# Reshaping an antibody interface with elongation factor 1-beta

The surface covered by this antibody Fv lay on elongation factor 1-beta from Halobacteriales. It centred on two strands and the loop joining them, where hydrophobic side chains and threonines were bordered by charged residues. Structures and binding effects here were model predictions, and experiments might show something different.

Target sequence: MQAQRTPTVTATAEVEIRVPRDGDALERDAETVLERLDAVDRAEVDGLTGVTPTLNDLQVGANVRLTLRLDGAGDPAAATREALADGFGVREVSVVEVRDPA

Starting design: VH: QVQLVQSGGGLVQPGGSLRVSCAASGFILNYYVMDWVRQAPGKGFEWVGRSQPYFKNPTTEYAASVRGRFTISRHTSEDLLYLELNTVKTEDTAVYFCARDVVIFRRKSRDITVSDIWGQGTMVTVSS VL: DIQMTQSPSSVSASVGDRVIITCRASQGIESNLAWYQQKPGRAPRLLIYDASRLLSGVPSRFSGRGSGTEFTLTINSLQPEDFATYYCQQDYELPWTFGGGTKVEIK

Backbone model:
């Protein structure tokens, strides 16, 4: 039996993510939060854009490179934005760009 | 244990200089907005200045009473915050505290903040 | 700058008494007011933020009220460990400004 593959999308985005207070592993914690989202296969943080400490967590801004599985219907950038914005721990999503397949 | 440990200070003559240090323990200093606040003997508190973390355009702000004479700086790899007092006056005599800010909740127009951790204070005495 | 006027400057009270401390701002600051406790030779300790919210670990006998220009800190059943000086602070804008303090003394 041959399984149907969901199309893979490569995208970049600016995101703001809630991570636990740990002190030393912000990029890794942010990648973990993003990789727990159903649509996200892989997340890489290219750079932190900001950190906002709260009483309970850190709200981390980051430029990210993502590999996603999307339904393929409609605009890939909009689908990427929706998949991220609905995600647990994702506070804000902006500047979504879908990359050309290599 | 999360804390701020201060060092430096002491006696200085009017017109002189000295540096007060504030070391973060148990957290990364450069994630936080930091403030310096002073308390003259037997008196209340006066805000001295603020240091923003470095992630964007790090900025410092100073109270009018110290602007041009005091400098706030950070040593990023060592989690150290400094206050350099230059051209000091007798009215600069006080205990100097560093304080860490956190956001309680974020709003579109501005964040609501508190100073949740304070250093133990460093006495600076300006006397001829 | 926003002036913070705090009263009374001192109060003597017995264990079990109710103590009320008032803080007034020279202009509206919404709910951007914090209350601190300071014991001699120590750093101040945050008790209440956003006018009425207790910081975790602060005893429930402490409460804060107010908005705009008028604020109160209440200690409902004074305990021996509550001997301290209390300060209000506005965090509406820089420069932060503080009340002159209220020294609470145990009779």
């Amino acid at each position: 039996m041959q399984a149907q593959r969901t199309p893979t999308v490569t995208a970049t985005a600016e995101v703001e993510i809630r991570v636990p207070r740990d002190g030393d592993a912000l990029e890794r914690d942010a990648e973990t939060v993003l990789e727990r989202l159903d649509a996200v296969d892989r997340a890489e943080v290219d750079g932190l854009t900001g950190v906002t400490p709260t009483l309970n967590d850190l709200q981390v801004g980051a430029n990210v490179r993502l590999t996603l599985r999307l339904d393929g219907a409609g605009d890939p950038a909009a689908a990427t934005r929706e998949a991220l914005a609905d995600g647990f721990g994702v506070r804000e999503v902006s500047v979504v760009e879908v990359r050309d397949p290599a | 244990q999360v804390q701020l440990v201060q060092s430096g200070g002491g006696l200085v003559q009017p017109g002189g200089s000295l540096r007060v240090s504030c070391a973060a323990s148990g957290f990364i200093l450069n994630y936080y907005v930091m403030d310096w606040v002073r308390q003259a003997p037997g008196k209340g508190f006066e805000w001295v200045g603020r240091s923003q973390p470095y992630f964007k355009n790090p900025t410092t702000e100073y109270a009018a009473s110290v602007r041009g004479r005091f400098t706030i700086s950070r040593h990023t790899s060592e989690d150290l915050l400094y206050l350099e007092l230059n051209t000091v006056k007798t009215e600069d005599t006080a205990v100097y505290f560093c304080a860490r800010d956190v956001v309680i909740f974020r709003r579109k127009s501005r964040d609501i903040t508190v100073s949740d951790i304070w250093g133990q204070g460093t006495m600076v005495t300006v006397s001829s | 700058d926003i002036q913070m006027t705090q009263s009374p400057s001192s109060v003597s009270a017995s264990v079990g008494d109710r103590v009320i401390i008032t803080c007034r701002a020279s202009q509206g600051i919404e709910s951007n007011l914090a209350w601190y406790q300071q014991k001699p030779g120590r750093a101040p300790r945050l008790l209440i933020y956003d006018a009425s919210r207790l910081l975790s670990g602060v005893p429930s006998r402490f409460s804060g009220r107010g908005s705009g220009t008028e604020f109160t800190l209440t200690i409902n059943s004074l305990q021996p460990e509550d001997f301290a000086t209390y300060y209000c602070q506005q965090d509406y804008e820089l420069p932060w400004t503080f009340g002159g303090g209220t020294k609470v003394e145990i009779k």

Residues are numbered sequentially along each chain. Antibody residues are labelled heavy or light.

At the start, heavy Tyr31 rested against target Leu26, Val51 and Leu58, heavy Tyr32 against target Pro53, and heavy Phe55 against target Leu48, Gly50 and Val51. The third heavy-chain binding loop, CDR-H3, ran along target Thr52 to Leu55 and reached target Glu16 through heavy Arg106. Light Tyr49, a framework residue, also met target Leu55. Each trial was compared with the best design up to that point, called the parent sequence.

## Trial 1: heavy Asn57 to Gly, Ile104 to Val, Phe105 to Glu and Asp116 to Glu

The binder with these replacements was predicted to bind more avidly than the parent sequence. In CDR-H3, heavy Asp116 had only grazed target Arg21, whereas glutamate, one methylene longer, formed a salt bridge with it and lay against target Leu55. Light Leu55 joined the packing there, and heavy Val104 preserved the isoleucine's contact with the same leucine. Heavy positions 57 and 105 made no steady contact before or after. The salt bridge plausibly helped, although it was not tested alone. All four replacements were carried forward.

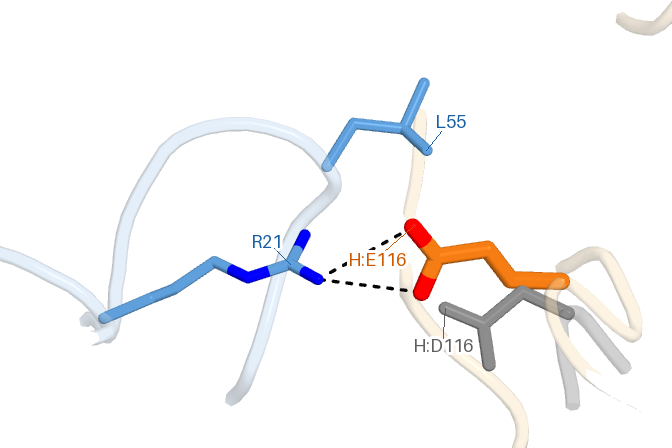
Heavy Asp116 to Glu beside target Arg21 and Leu55, with the old side chain gray, the new one orange and target residues blue. Throughout, dashed lines are the polar contacts of just the one model drawn; some don't hold up in repeat predictions, and the text doesn't count them.

## Trial 2: heavy Tyr32 to Leu, Arg100 to Trp, Val103 to Leu and Glu116 to Asp

With this set, predicted binding went down, and the parent sequence was kept. Heavy Leu32 still met target Pro53, heavy Leu103 retained the backbone hydrogen bond to that proline, and heavy Asp116 paired with target Arg21. Heavy Trp100 traded a like-charge encounter with target Arg21 for packing. However, the antibody shifted, and heavy Arg106 lost its salt bridge to target Glu16 and its contact with target Thr52. These indirect losses may have outweighed the local gains.

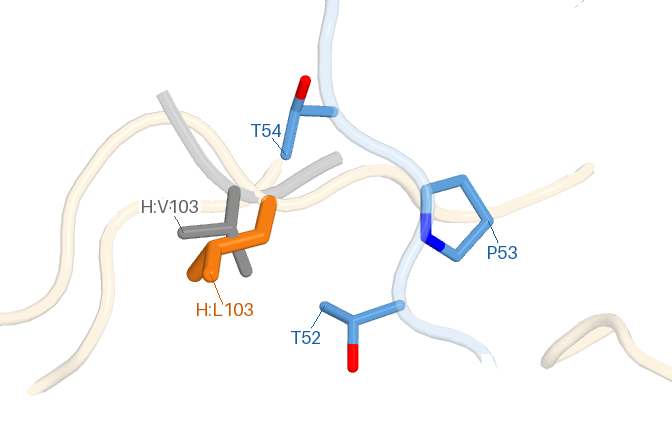
Heavy Val103 to Leu beside target Thr52, Pro53 and Thr54.

## Trial 3: heavy Phe55 to Ile and Glu116 to Thr; light Tyr49 to Arg and Leu55 to Tyr

This variant was modelled as a far weaker binder than the parent sequence, with no reliable placement on the target. Isoleucine removed the flat CDR-H2 ring that had covered target Gly50, and threonine could not form the salt bridge to target Arg21. Both light-chain neighbours of target Leu55 changed too, so no single cause could be assigned.

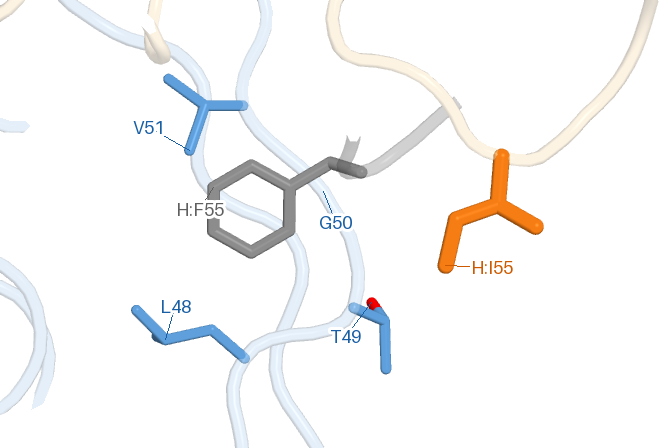
Heavy Phe55 to Ile, overlaid on the parent pose, with target Leu48, Thr49, Gly50 and Val51.

## Trial 4: heavy Val102 to Tyr and Val103 to Ala

The binder carrying this pair was expected to bind far less avidly than the parent sequence, and its position became uncertain. Heavy Val102 had nestled against target Pro53, Thr54 and Leu55, where tyrosine may have been too bulky. Alanine offered less surface to target Thr52 than heavy Val103 had, and favors an extended backbone less.

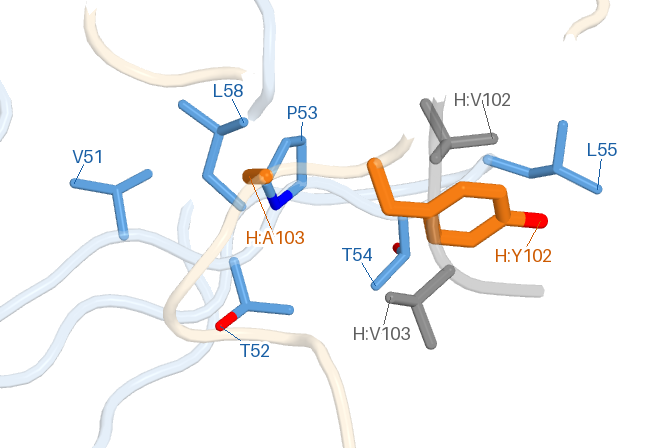
Heavy Val102 to Tyr and Val103 to Ala, overlaid on the parent pose, with target Val51 to Leu55 and Leu58.

## Trial 5: heavy Val102 to Trp and Arg106 to Tyr; light Tyr49 to Gln and Leu55 to Ile

Here computed binding fell steeply, and no dependable complex emerged. Heavy Arg106 had paired with target Glu16 and hydrogen-bonded to target Gln59, and uncharged tyrosine could not reproduce the ion pair. Tryptophan may also have crowded the target loop, while the light-chain replacements altered the cover over target Leu55.

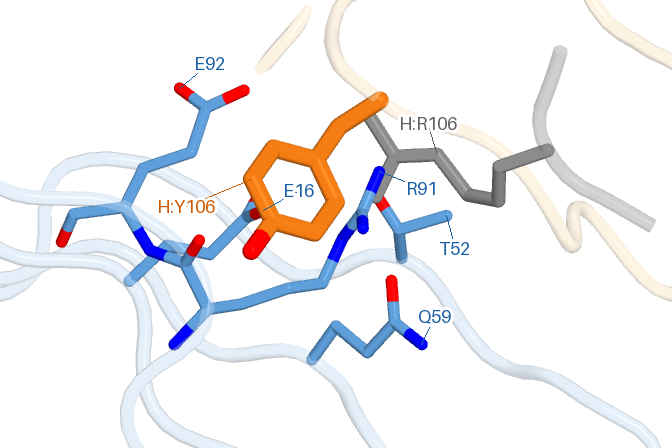
Heavy Arg106 to Tyr, overlaid on the parent pose, with target Glu16, Thr52, Gln59, Arg91 and Glu92.

## Trial 6: heavy Arg100 to Tyr and Asp101 to Tyr

The double tyrosine variant was a weaker predicted binder than the parent sequence. Heavy Tyr100 replaced a like-charge approach to target Arg21 with a hydrogen bond, while heavy Tyr101 lost only the aspartate's marginal contact with target Pro53. The contacts did not explain the decline.

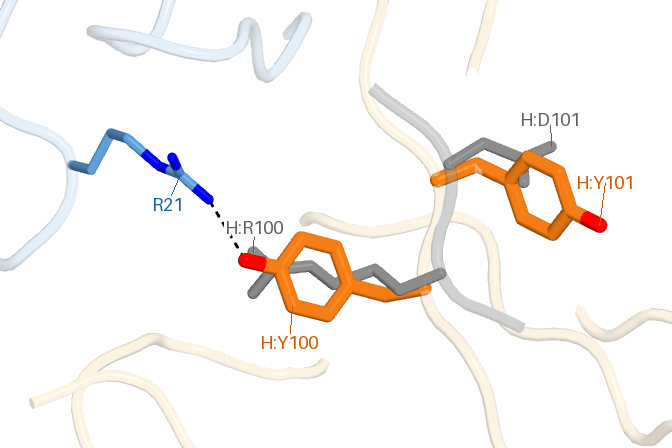
Heavy Arg100 to Tyr and Asp101 to Tyr near target Arg21.

## Trial 7: heavy Tyr32 to Pro and Arg100 to Ser

With these replacements, the binder was predicted to hold the target far less avidly than the parent sequence, and it had no well-defined pose. Serine removed the positive charge near target Arg21, but proline removed the ring resting on target Pro53 and may have distorted the CDR-H1 backbone.

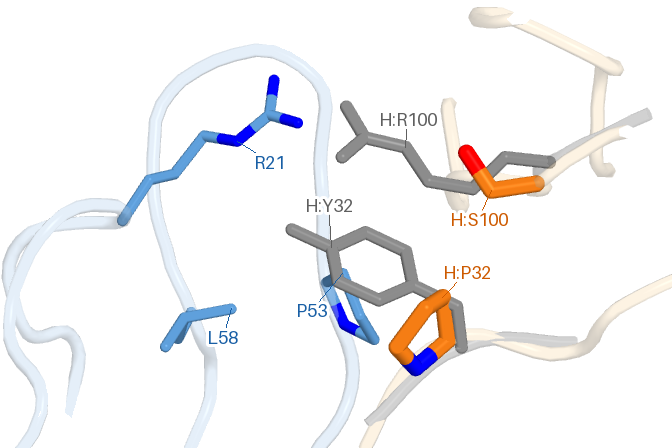
Heavy Tyr32 to Pro and Arg100 to Ser with target Arg21, Pro53 and Leu58.

## Trial 8: heavy Tyr31 to Phe, Phe55 to Asp and Arg106 to Ser; light Tyr49 to Phe

Modelled binding dropped sharply for this combination, which could not be placed with confidence. Each tyrosine lost only a hydroxyl. The likelier causes were aspartate, costly to bury against target Leu48 and Val51, and serine, too short and uncharged to replace the bridge to target Glu16.

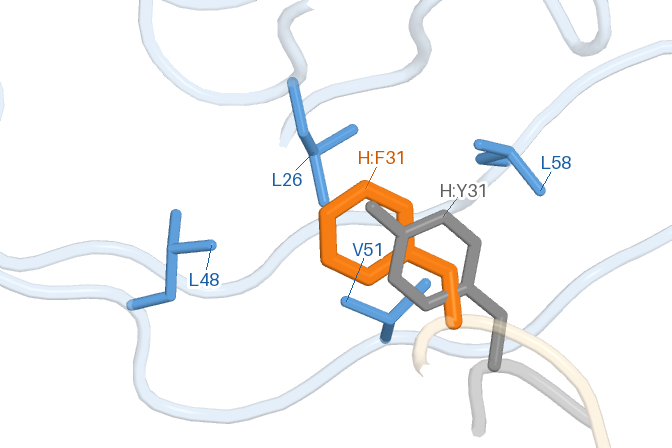
Heavy Tyr31 to Phe with target Leu26, Leu48, Val51 and Leu58.

## Trial 9: heavy Glu116 to Asp; light Tyr49 to Lys

This variant was computed to be a much weaker binder than the parent sequence, without a trustworthy pose. Heavy Asp116 had been compatible with a defined complex at the start and in trial 2. Suspicion therefore fell on lysine, which put a flexible, charged chain where a ring had lain on target Leu55.

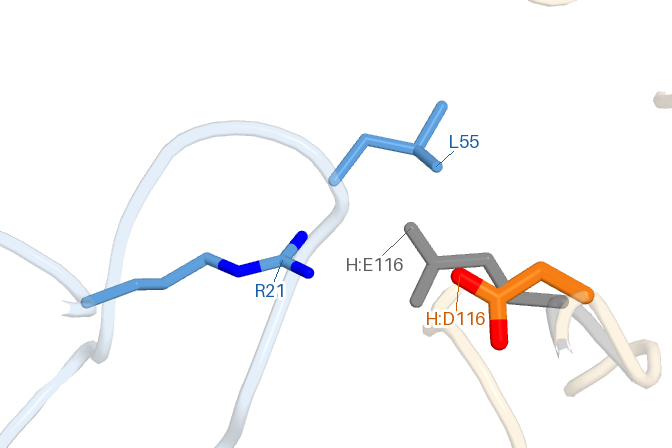
Heavy Glu116 to Asp, overlaid on the parent pose, with target Arg21 and Leu55.

## Trial 10: heavy Tyr31 to Leu, Tyr32 to Ile, Arg100 to Glu and Val103 to Tyr

The resulting binder was expected to bind far less avidly than the parent sequence, and its orientation was unresolved. Glutamate could in principle attract target Arg21. However, both CDR-H1 tyrosines lost their rings, probably loosening the fit against target Val51 and Pro53, and heavy Tyr103 added bulk beside a backbone hydrogen bond.

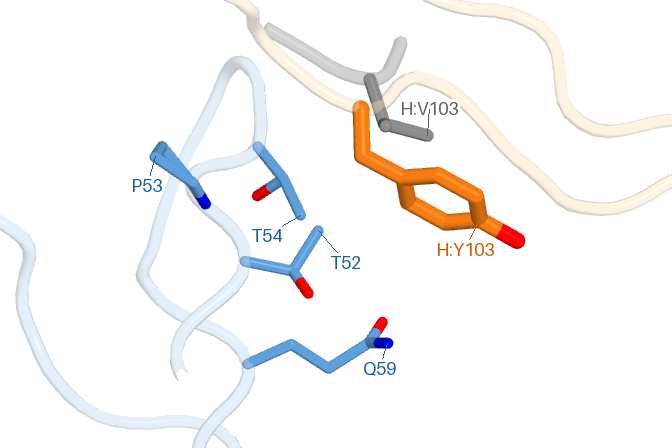
Heavy Val103 to Tyr with target Thr52, Pro53, Thr54 and Gln59.

## Trial 11: heavy Tyr32 to His, Phe55 to Trp, Val104 to Phe and Arg106 to Lys

Predicted binding declined greatly, leaving no credible bound arrangement. The larger rings may have crowded target Gly50 and Leu55, and histidine offered target Pro53 a smaller, more polar face. Lysine kept the charge but lacked the branched guanidinium group that can serve target Glu16 and Gln59 together.

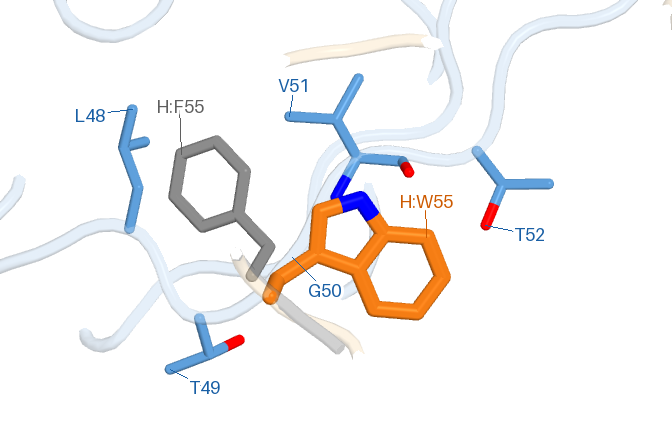
Heavy Phe55 to Trp, overlaid on the parent pose, with target Leu48 to Thr52.

## Trial 12: heavy Tyr32 to Met, Val102 to Glu and Arg106 to Asp; light Tyr49 to Ser

This variant was a far weaker binder than the parent sequence in the model, and its pose shifted. Heavy Met32 reached target Val51 as well as Pro53, and heavy Glu102 gained a salt bridge to target Arg21. However, heavy Asp106 lost all the arginine's contacts, light Ser49 scarcely reached target Leu55, and heavy Val104 and Glu116 left that leucine. The new ion pair apparently could not compensate.

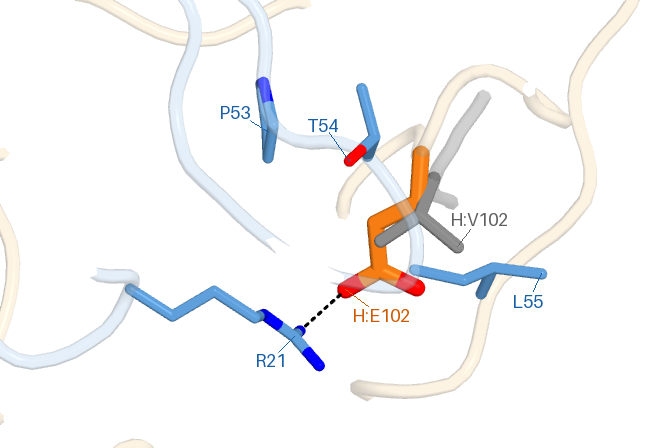
Heavy Val102 to Glu with target Arg21, Pro53, Thr54 and Leu55.

## Trial 13: heavy Tyr31 to Phe and Val102 to Ala

The binder with these two trimmed side chains was predicted to bind much less avidly than the parent sequence, with no settled placement. Alanine may have left a gap against target Pro53 to Leu55. Together with trials 4 and 5, this suggested a valine-sized site, although the missing tyrosine hydroxyl could also have mattered.

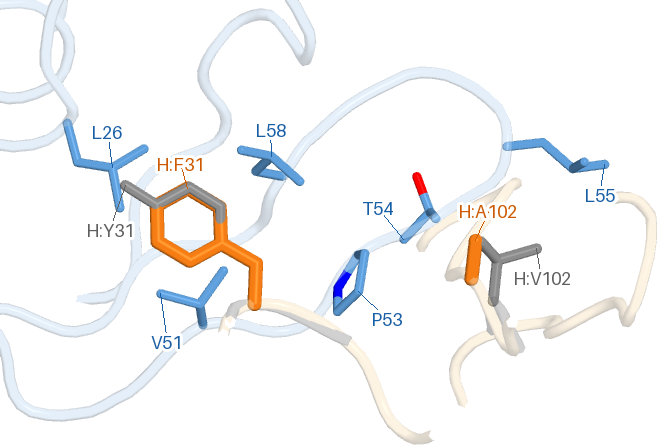
Heavy Tyr31 to Phe and Val102 to Ala, overlaid on the parent pose, with target Leu26, Val51, Pro53 to Leu55 and Leu58.

## Trial 14: heavy Pro58 to Phe; light Asp91 to Val

For this pair, computed binding rose greatly. Neither position, in CDR-H2 and CDR-L3 respectively, touched the target steadily before or after. Elsewhere, heavy Ile28 gained contact with target Asp24 and heavy Phe55 with target Thr49, while heavy Tyr31 left target Leu58 and heavy Val104 left target Leu55. These exchanges hardly explained so large a gain; the replacements may instead have altered how the loops were supported. Both entered the parent sequence.

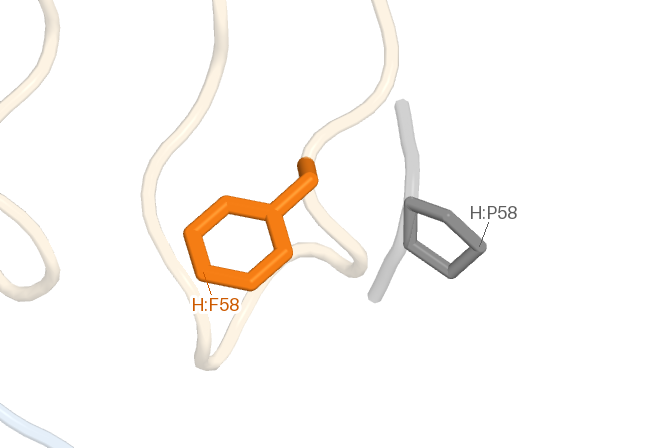
Heavy Pro58 to Phe, with no target residue close enough to be drawn.

## Trial 15: heavy Gly26 to Pro, Tyr32 to Lys and Asp111 to Asn; light Tyr49 to Val

This variant was predicted to be a far weaker binder than the new parent sequence and could not be positioned reliably. Heavy Gly26 and Asp111 had made no steady target contacts, though proline could have strained CDR-H1. More directly, the rings on target Pro53 and Leu55 were both removed.

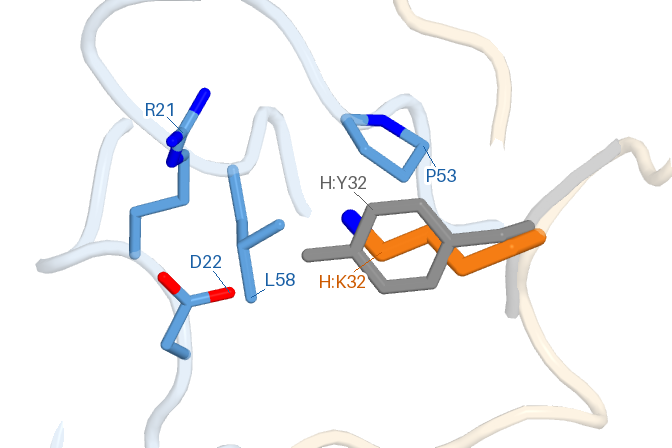
Heavy Tyr32 to Lys, overlaid on the parent pose, with target Arg21, Asp22, Pro53 and Leu58.

## Trial 16: heavy Gly26 to Ala and Glu116 to Gln

The binder with this pair was expected to bind less avidly than the parent sequence. Glutamine, similar in shape to glutamate but neutral, stayed against target Leu55 and lost the salt bridge to target Arg21. Light Leu55 also disengaged. Heavy position 26 remained out of contact, so the lost charge was the likelier cause.

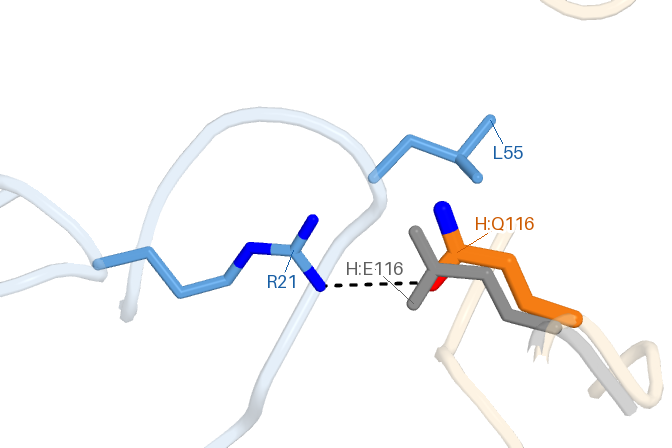
Heavy Glu116 to Gln with target Arg21 and Leu55.

## Trial 17: heavy Tyr32 to Ile, Val103 to Ala and Glu116 to Tyr; light Leu55 to Phe

Modelled binding went down markedly, and the complex was poorly defined. The smaller side chains probably covered target Pro53 and Thr52 less well. Meanwhile, target Arg21 lost its acidic partner, and two added rings may have competed for space around target Leu55.

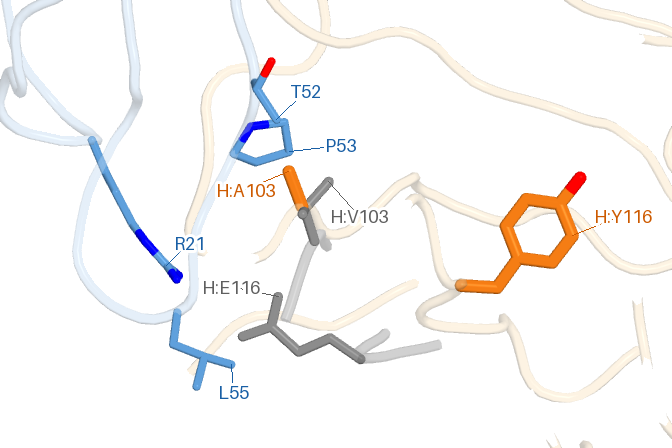
Heavy Val103 to Ala and Glu116 to Tyr with target Arg21, Thr52, Pro53 and Leu55.

## Trial 18: heavy Tyr32 to Lys; light Leu55 to Arg

This variant was a far weaker predicted binder than the parent sequence and lacked a convincing pose. Both replacements put positive charge where neutral side chains had met target Pro53 and Leu55. The cost of burying those charges, and possible repulsion from target Arg21, could have accounted for the loss.

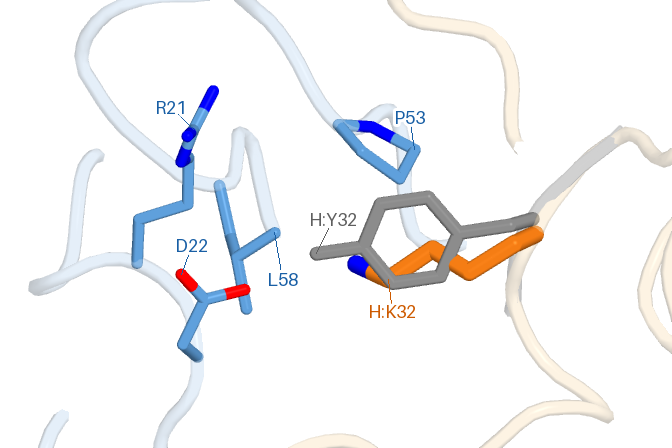
Heavy Tyr32 to Lys, overlaid on the parent pose, with target Arg21, Asp22, Pro53 and Leu58.

## The resulting design

The best design came from trial 14 and combined heavy Gly57, Phe58, Val104, Glu105 and Glu116 with light Val91. It was predicted to bind far better than the starting design, although its modelled interface was only moderately certain.

Final design: VH: QVQLVQSGGGLVQPGGSLRVSCAASGFILNYYVMDWVRQAPGKGFEWVGRSQPYFKGFTTEYAASVRGRFTISRHTSEDLLYLELNTVKTEDTAVYFCARDVVVERRKSRDITVSEIWGQGTMVTVSS VL: DIQMTQSPSSVSASVGDRVIITCRASQGIESNLAWYQQKPGRAPRLLIYDASRLLSGVPSRFSGRGSGTEFTLTINSLQPEDFATYYCQQVYELPWTFGGGTKVEIK

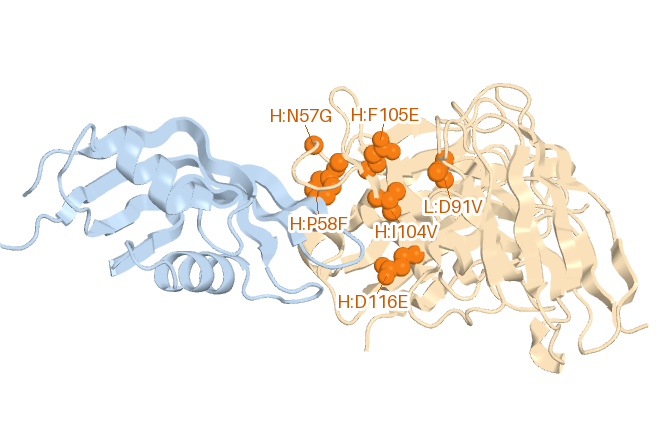
The whole final complex, with the target pale blue, the binder pale orange and side chains that differ from the start as orange spheres.

## What the target wanted from a binder

The predictions favored aromatic cover for the target's hydrophobic surface: heavy Tyr31 on target Leu26 and Val51, heavy Tyr32 on target Pro53, and heavy Phe55 over target Leu48 to Val51. They favored compact valines at heavy 102 and 103, the latter hydrogen-bonded through its backbone to target Pro53, and light Tyr49 and Leu55 around target Leu55. At the margins, they favored heavy Arg106 for target Glu16 and Gln59, and heavy Glu116 for target Arg21.

They disfavored charges on the hydrophobic contacts, resized side chains at heavy 102, and loss of either salt bridge. No variant that replaced heavy Arg100 improved, despite its nearness to target Arg21. Because replacements always came in groups, these preferences remained inferences. The largest predicted gain came from heavy Phe58 and light Val91 together, which favored preserving the main contacts while varying the residues behind them.